# A nanobody against a Planctomycetota EVE domain-containing protein

## The target and its site

The target is an EVE domain-containing protein from a Planctomycetota bacterium; the sequence shown may be one domain of it. EVE domains are best known for recognising modified bases in nucleic acids.

Target sequence: MAEKNHWLFKQEPESFGWKHLVADGSTWWDGVENALACKHLQAIRPHDLIFLYHTGKEKAVVGEMRALSGPAVPPKALAGSKPTVEVAPIRLLPRPVSLAEIKADPLLAGWDLVRLPRLSVLPVSPEQWNRIWELANSNG

The binder is a nanobody of 115 residues, numbered sequentially along the chain, not by an antibody scheme. The structures and outcomes on this page come from a model's reading of the interface; nothing here is measured in a lab.

The site combines a helical stretch (K19, H20, V22, A23, D24) with loops. One loop, from G25 to G31, carries W28, W29 and the acid D30. Another, from P74 to T84, offers small or greasy residues (A77, L78, A79) between the lysines K76 and K82. E14, S15 and F16 complete the surface. It is a mixed patch: acids in one area, lysines in another, and greasy spots between them.

Starting design: QVQLVESGGALVQPGGSLRLSCAASGFTISGLNMRWYRQAPGKEREWVAGMRGDTGSTSYEDSVKGRFTISRDDARNTVYLQMNSLKPEDTAVYYCNVKIYRTYWGQGTQVTVSS

A model of the two together, with the target as the first chain:
Amino acid sequence: MAEKNHWLFKQEPESFGWKHLVADGSTWWDGVENALACKHLQAIRPHDLIFLYHTGKEKAVVGEMRALSGPAVPPKALAGSKPTVEVAPIRLLPRPVSLAEIKADPLLAGWDLVRLPRLSVLPVSPEQWNRIWELANSNG
Amino acid sequence: QVQLVESGGALVQPGGSLRLSCAASGFTISGLNMRWYRQAPGKEREWVAGMRGDTGSTSYEDSVKGRFTISRDDARNTVYLQMNSLKPEDTAVYYCNVKIYRTYWGQGTQVTVSS
């Protein structure tokens, strides 16, 4: 069995964040214009797992989502809209894992979340994925 | 072009009621998730209510549950927020939004609850 790919999406939570995603049930992921982020979006497949990272004042990984689709143009998208993926919430992390904790962690220092602060869609290695969960299940 | 226009904001006394409208143009709201937000002076914008386009299911922020009702009229391409038992803390600019490919916001309508 090929392993599922893992991703992280950044989102400013005041306009659309975890609680809005739960209330909506799912969403087509919008606002991605950076070429590398778009390239990552195009590699997502159904059932891939995705961390939700809240930007702004929170600056933390807060929850886990699942891809419901591969790249597609949303059914009601305006003409010329780029393909994106539909996602649904799975669960909140037991606690948020802050960017400060991530920067201080030797296993996470090379991750694109740290190296490319403006990249809004990025891959997560299995090691990085597990380490975020370890942090989320501990007090630090 | 996609547009959302809120209306119906007014000055009302505590305990009063008000109905806000959000008229959409440039797209059809049928099947889309529609939401209301508000922003009080000096505070961050907060989500108030939402309605799923596929099921019609509604959800509300705890502080407005039982007092506010979101509804929609697909034939008029309009979303409403019925606000009852208004309190001074409900004073804010109210916005509707929709997420299609991008998030679109209206300009807002001012609601003031004061004696």

In the starting model, the binder's R35 forms a salt bridge with the target's D24, K99 forms one with D30, and E61 forms one with K19. W47 rests against H20 and A23. CDR1 and CDR3 cover the K76 to K82 loop.

## Y101D

Y101 is in CDR3, where its ring lies against the target's S81 and K82. The replacement puts a short, acidic aspartate there.

Y101D is predicted to bind much more tightly, and it becomes the working design. D101 now sits against A77 and S81 and adds a hydrogen bond to S81. Elsewhere, Y37 trades its contacts with H20 for one with S15, and R35 no longer touches F16. A likely reason is that a small polar side chain suits the polar S81 better than a bulky ring does.

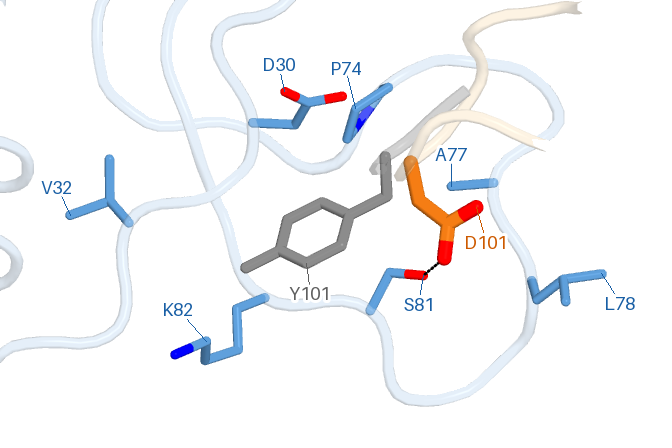
Y101D beside the target's A77, S81 and K82, with the old side chain in gray, the new one in orange and the target's residues in blue. Here and below, any dashes link polar atoms that lie close in one sampled model; the text goes by what most predictions agree on, which may be fewer bonds.

## S59D/D101Q/Y104V

This round changes three residues at once. S59, in CDR2, only just reaches the target's A23. D101 holds the contacts with A77 and S81 described above. Y104, late in CDR3, comes near L78 without much contact.

The predicted effect is strongly negative, so all three replacements are dropped. The model no longer places the binder with any confidence, which leaves no new contacts to read. Since the three changes arrive together, the loss cannot be assigned to any one of them.

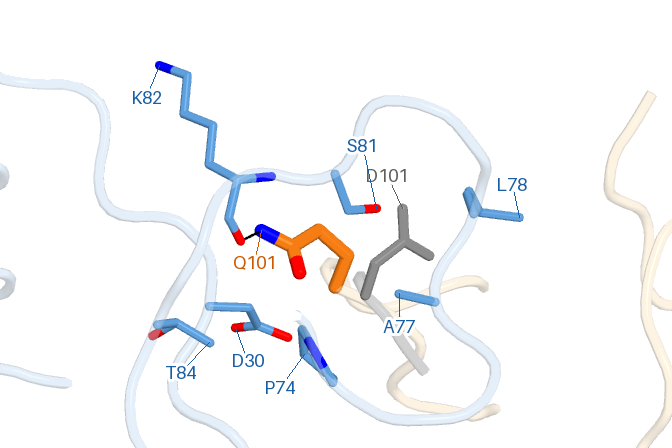
D101Q in CDR3, near the target's A77, S81 and K82.

## D54K/T55S/K99R

D54 and T55 are CDR2 residues with no steady contact to the target. K99, in CDR3, lies against F16 and forms a salt bridge with D30. The replacements are lysine, serine and arginine, in that order.

The predicted effect is close to neutral, and the working design stays as it is. R99 keeps both the F16 contact and the salt bridge with D30, and gains a hydrogen bond to T27. K54 and S55 still have no steady contact. The likely reason for so little change is that arginine carries the same positive charge as lysine, which is what D30 calls for.

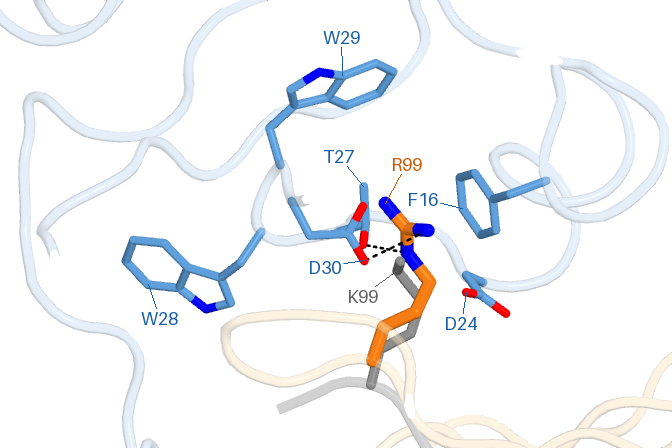
K99R facing the target's F16, T27 and D30.

## L32N

L32 is in CDR1, its greasy side chain resting against the target's K76. Asparagine is of similar size but polar.

On its own, L32N is predicted to bind much more weakly and is not kept. The binder loses its confident placement, so there are no new contacts to compare. One modest contact with K76 does not explain so large a drop.

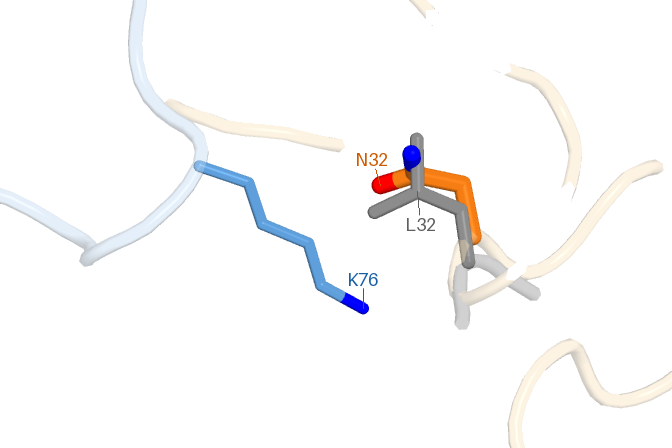
L32N in CDR1, next to the target's K76.

## R52K

R52, in CDR2, lies against the target's D24. Lysine keeps the positive charge on a differently shaped side chain.

Here too the predicted effect is strongly negative, and R52 stays. No confident arrangement survives to show what K52 would touch. Because the charge is unchanged, loss of charge cannot be the reason, and the contacts do not supply another.

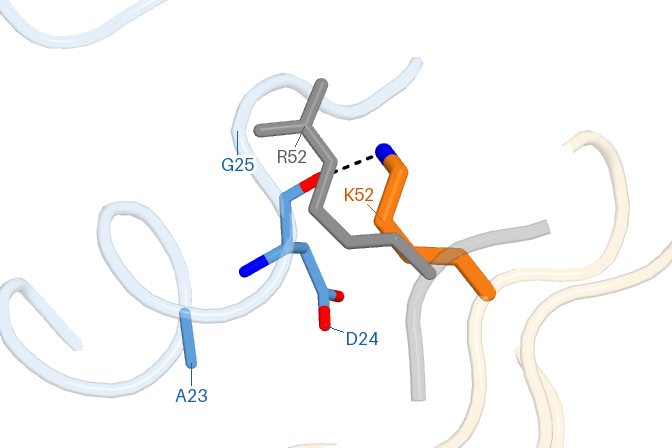
R52K in CDR2, near the target's A23, D24 and G25.

## I100K

I100 sits in CDR3 against the target's K76 and A77. The replacement swaps a greasy side chain for a long, positively charged one.

I100K is predicted to bind much more weakly, and isoleucine remains in the working design. The model finds no dependable placement for the variant. A likely cause is repulsion, since the new lysine would arrive beside the target's own lysine, K76.

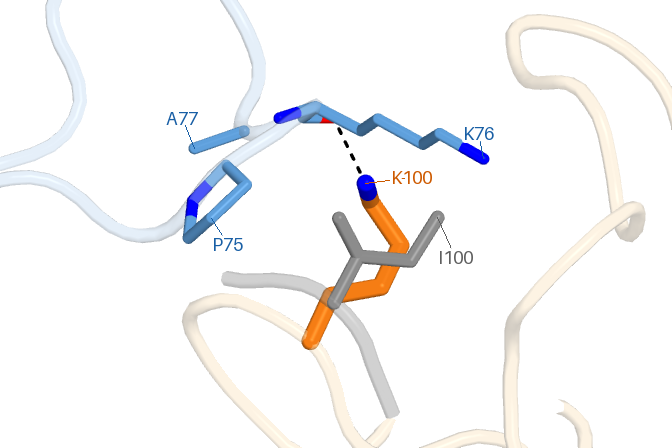
I100K in CDR3, near the target's P75, K76 and A77.

## R102N

R102, also in CDR3, has only a marginal contact with the target's D30. Asparagine is shorter and uncharged.

The model sees essentially no difference, and R102 is retained. N102 has the same marginal contact with D30. A side chain that does so little at the interface probably has little to lose.

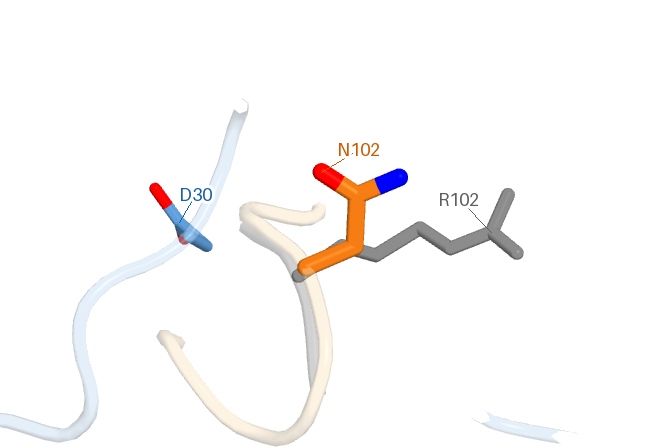
R102N in CDR3, at the edge of the target's D30.

## L32N/R52Q/I100D

Three positions seen before change together. L32 touches K76, R52 lies against D24, and I100 covers K76 and A77. Their replacements are asparagine, glutamine and aspartate.

The combination is predicted to bind more tightly, and all three replacements join Y101D in the working design. N32 keeps only a slight contact with K76. Q52 stays against D24 and adds a hydrogen bond to the backbone of A23. D100 moves to L78 and hydrogen-bonds to S81, while the binder's F27 and V98 also reach L78. There are costs: K99 loses its salt bridge with D30, and S30 loses its backbone hydrogen bond to K76. The new polar contacts of Q52 and D100 may help, but no single replacement can take the credit. L32N fails when alone, so its effect seems to depend on its surroundings.

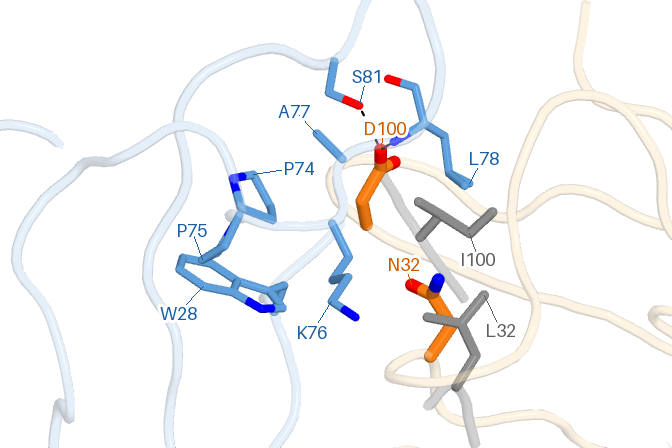
I100D and L32N near the target's K76, L78 and S81.

## N33P

N33, in CDR1, lies against D24, and its side chain hydrogen-bonds to the backbone of D24 and S26. Proline has no polar group on its side chain.

N33P is predicted to bind more weakly, and asparagine stays. P33 still rests against D24, but both hydrogen bonds are gone. Q52 also loses its bond to the backbone of A23, although K99 recovers its salt bridge with D30. The likely reason is the loss of N33's polar contacts.

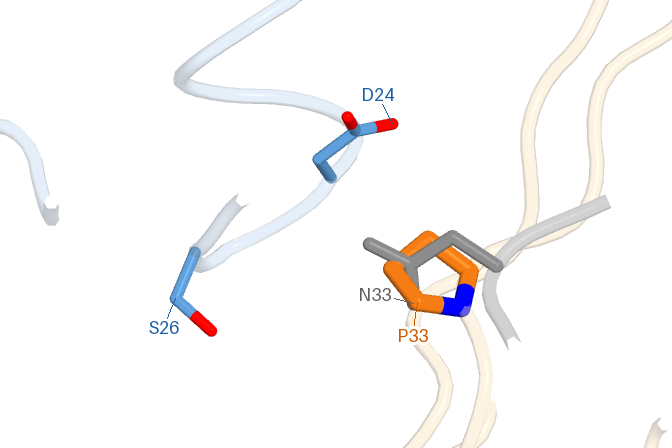
N33P in CDR1, facing the target's D24 and S26.

## G31S

The binder's G31, in CDR1, comes close to the target's K76 but makes little contact. Serine adds a small polar side chain.

The predicted effect is negative, and glycine stays. S31 has the same slight contact with K76 as before, so the contacts do not explain the result.

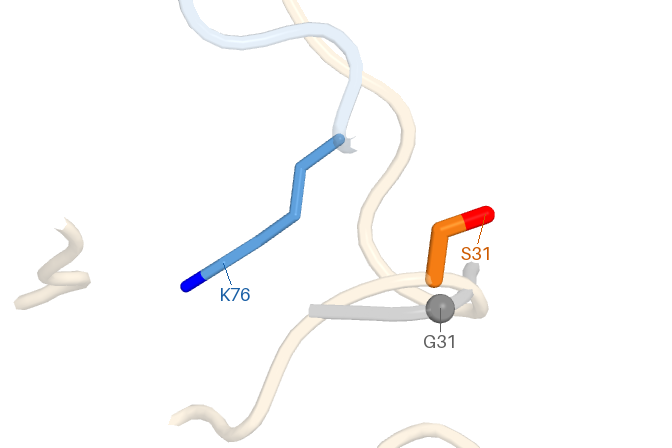
G31S in CDR1, near the target's K76.

## D101S

D101 now pairs backbone to backbone with the target's G31. Its side chain hydrogen-bonds to the backbone of K82, and it lies against S81, K82 and T84. Serine is smaller and has no charge.

D101S is predicted to bind much more tightly and enters the working design, so position 101 has gone from tyrosine through aspartate to serine. S101 keeps the pairing with G31, the hydrogen bond to K82's backbone, and the contacts with K82 and T84. Around it, V2 reaches A79, G26 pairs with A79 through the backbone, and N32 hydrogen-bonds to the backbone of K76. It seems that a small polar side chain is enough here and that a negative charge is not needed.

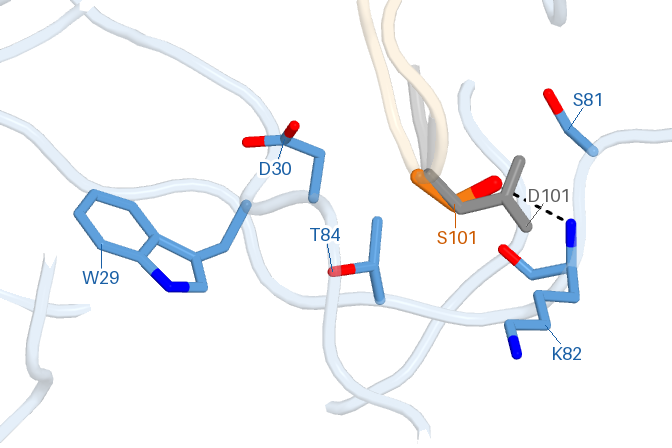
D101S in CDR3, beside the target's S81, K82 and T84.

## S59M

S59, in CDR2, now rests against the target's A23. Methionine is longer and greasy.

S59M is predicted to bind more weakly, so serine is kept. M59 touches V22 as well as A23, which shows that more contact is not always better. The extra bulk may fit poorly at this spot.

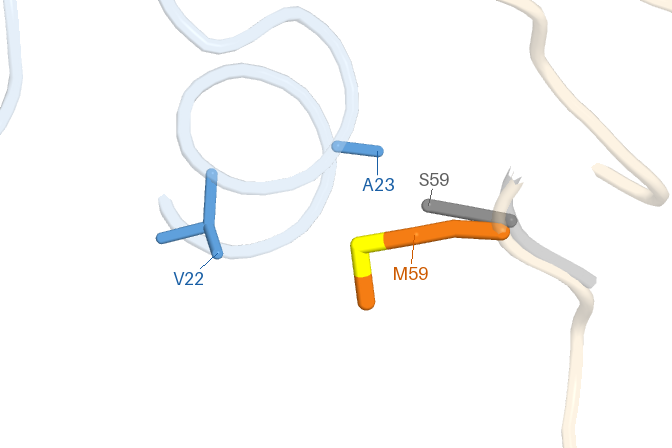
S59M in CDR2, against the target's V22 and A23.

## K99L

K99 is now one of the busiest residues in CDR3. It lies against F16, T27 and D30, hydrogen-bonds to T27 and to the backbone of W28, and has its salt bridge with D30 again. Leucine is greasy and uncharged.

The predicted effect is strongly negative, and lysine stays. The variant has no confident placement of its own. Leucine cannot pair with the acid D30, which is the likely reason, and it fits with arginine being tolerated at this position.

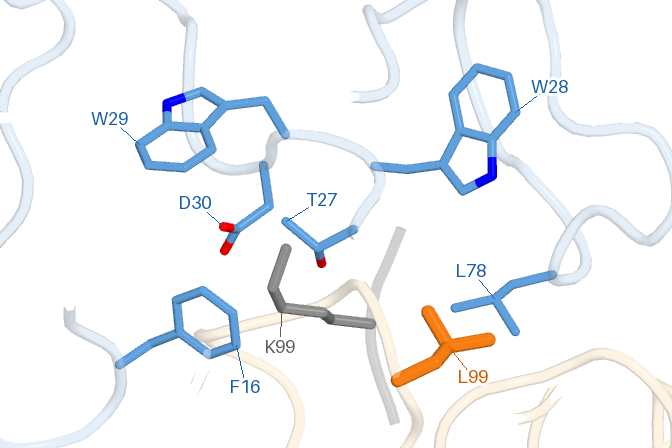
K99L laid onto the earlier design's pose, near the target's F16, T27, W28 and D30.

## G31E/D100E/S101L

The binder's G31 has its slight contact with K76. D100 lies against W28, P74 and L78, with hydrogen bonds to S81 and the backbone of L78. S101 holds its contacts with the target's G31, K82 and T84. Glutamate, glutamate and leucine take their places.

Together these are predicted to bind much more weakly, and none is kept. The model offers no reliable arrangement. Leucine cannot make the side-chain hydrogen bond that serine makes to K82, but the round does not show which replacement does the damage.

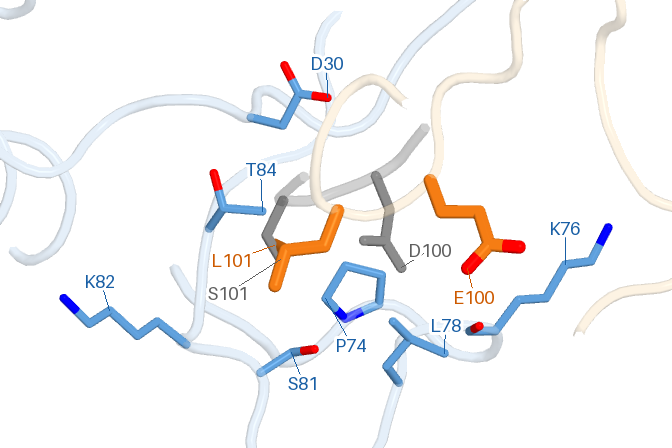
S101L and D100E near the target's P74, L78, S81 and K82.

## D100F

D100 has the same contacts as in the previous round: W28, P74 and L78, plus hydrogen bonds to S81 and the backbone of L78. Phenylalanine is large, aromatic and greasy.

D100F is predicted to bind much more weakly, and aspartate stays. No confident placement remains. The likely reason is that phenylalanine's side chain cannot form either hydrogen bond.

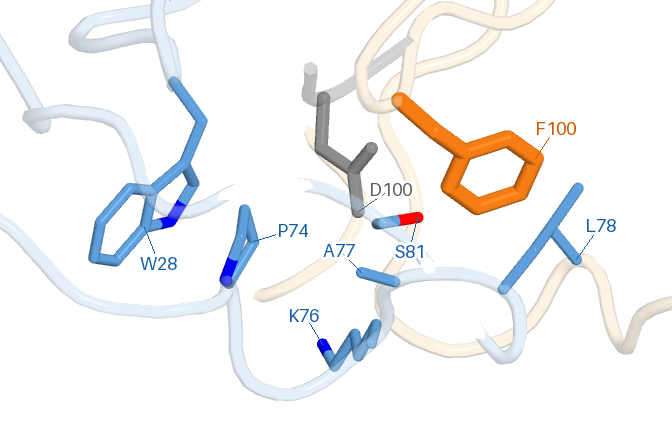
D100F in CDR3, near the target's W28, P74, L78 and S81.

## V98L

V98, at the start of CDR3, rests against the target's L78. Leucine is also greasy, and slightly larger.

Despite the similar chemistry, the predicted effect is strongly negative, and valine stays. The binder is no longer placed with confidence. There may be little room for extra size, though the single contact with L78 does not prove it.

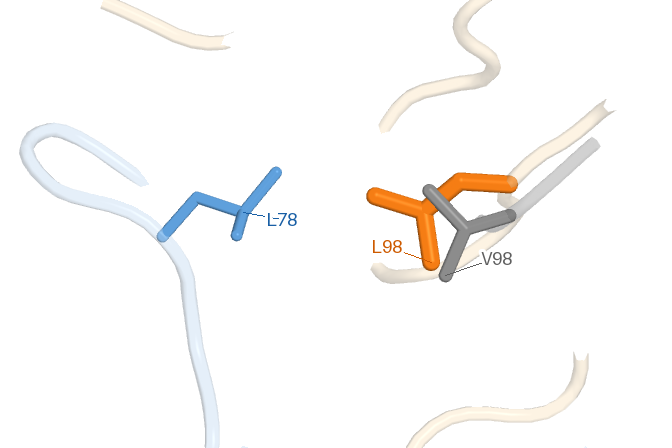
V98L in CDR3, against the target's L78.

## S59T

S59 still rests against A23. Threonine keeps serine's polar group and is only a little larger.

The predicted effect is about neutral, and serine is kept. T59 touches A23 just as serine does, while the nearby E61 loses its salt bridge with K19. A modest increase in size seems tolerable here.

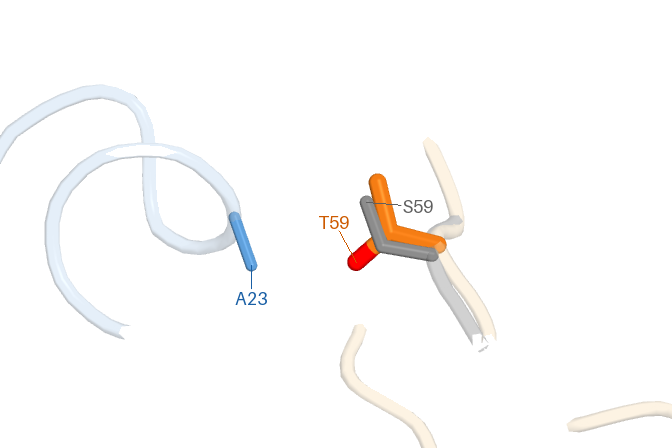
S59T in CDR2, against the target's A23.

## The final design

The best design overall is the one reached with D101S. Relative to the start it carries L32N/R52Q/I100D/Y101S, and it is predicted to bind much more tightly than the starting design.

Final design: QVQLVESGGALVQPGGSLRLSCAASGFTISGNNMRWYRQAPGKEREWVAGMQGDTGSTSYEDSVKGRFTISRDDARNTVYLQMNSLKPEDTAVYYCNVKDSRTYWGQGTQVTVSS

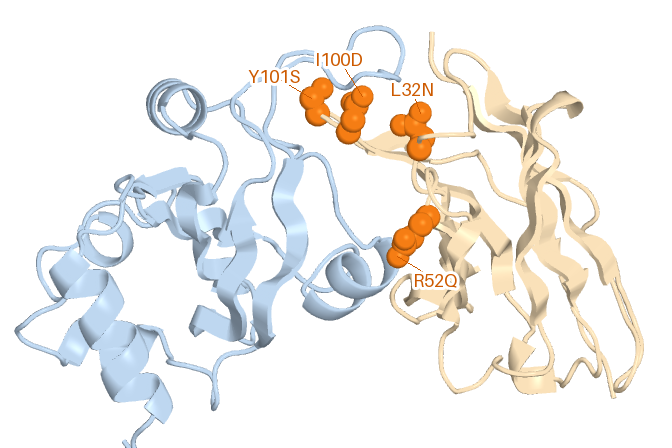
The whole final complex, with the target in pale blue, the binder in pale orange and the side chains that differ from the start as orange spheres.

## What this target wants from a binder

The predictions favor a CDR3 that is charged at one end and small and polar further along. Position 99 wants a positive charge facing D30: arginine does about as well as lysine, while leucine does far worse. Position 101 wants something small and polar beside S81 and K82. Aspartate improves on tyrosine there, and serine improves on aspartate.

At position 100, aspartate works in the final setting, with hydrogen bonds to S81 and L78's backbone. Lysine, tried earlier near K76, and phenylalanine, tried later, are both best avoided. Aspartate arrived with two other changes, so its own share of the gain is unknown. At position 98, valine is favored over leucine against L78.

In CDR1, N33 is worth keeping for its polar contacts with D24 and S26, and G31 is better left as glycine. In CDR2, position 59 accepts serine or threonine over A23 but not the longer methionine. Positions 32 and 52 depend on context: asparagine at 32 fails alone yet sits in the best design, and glutamine at 52 was only tried in that same combination. Changes there are best judged together with their neighbours.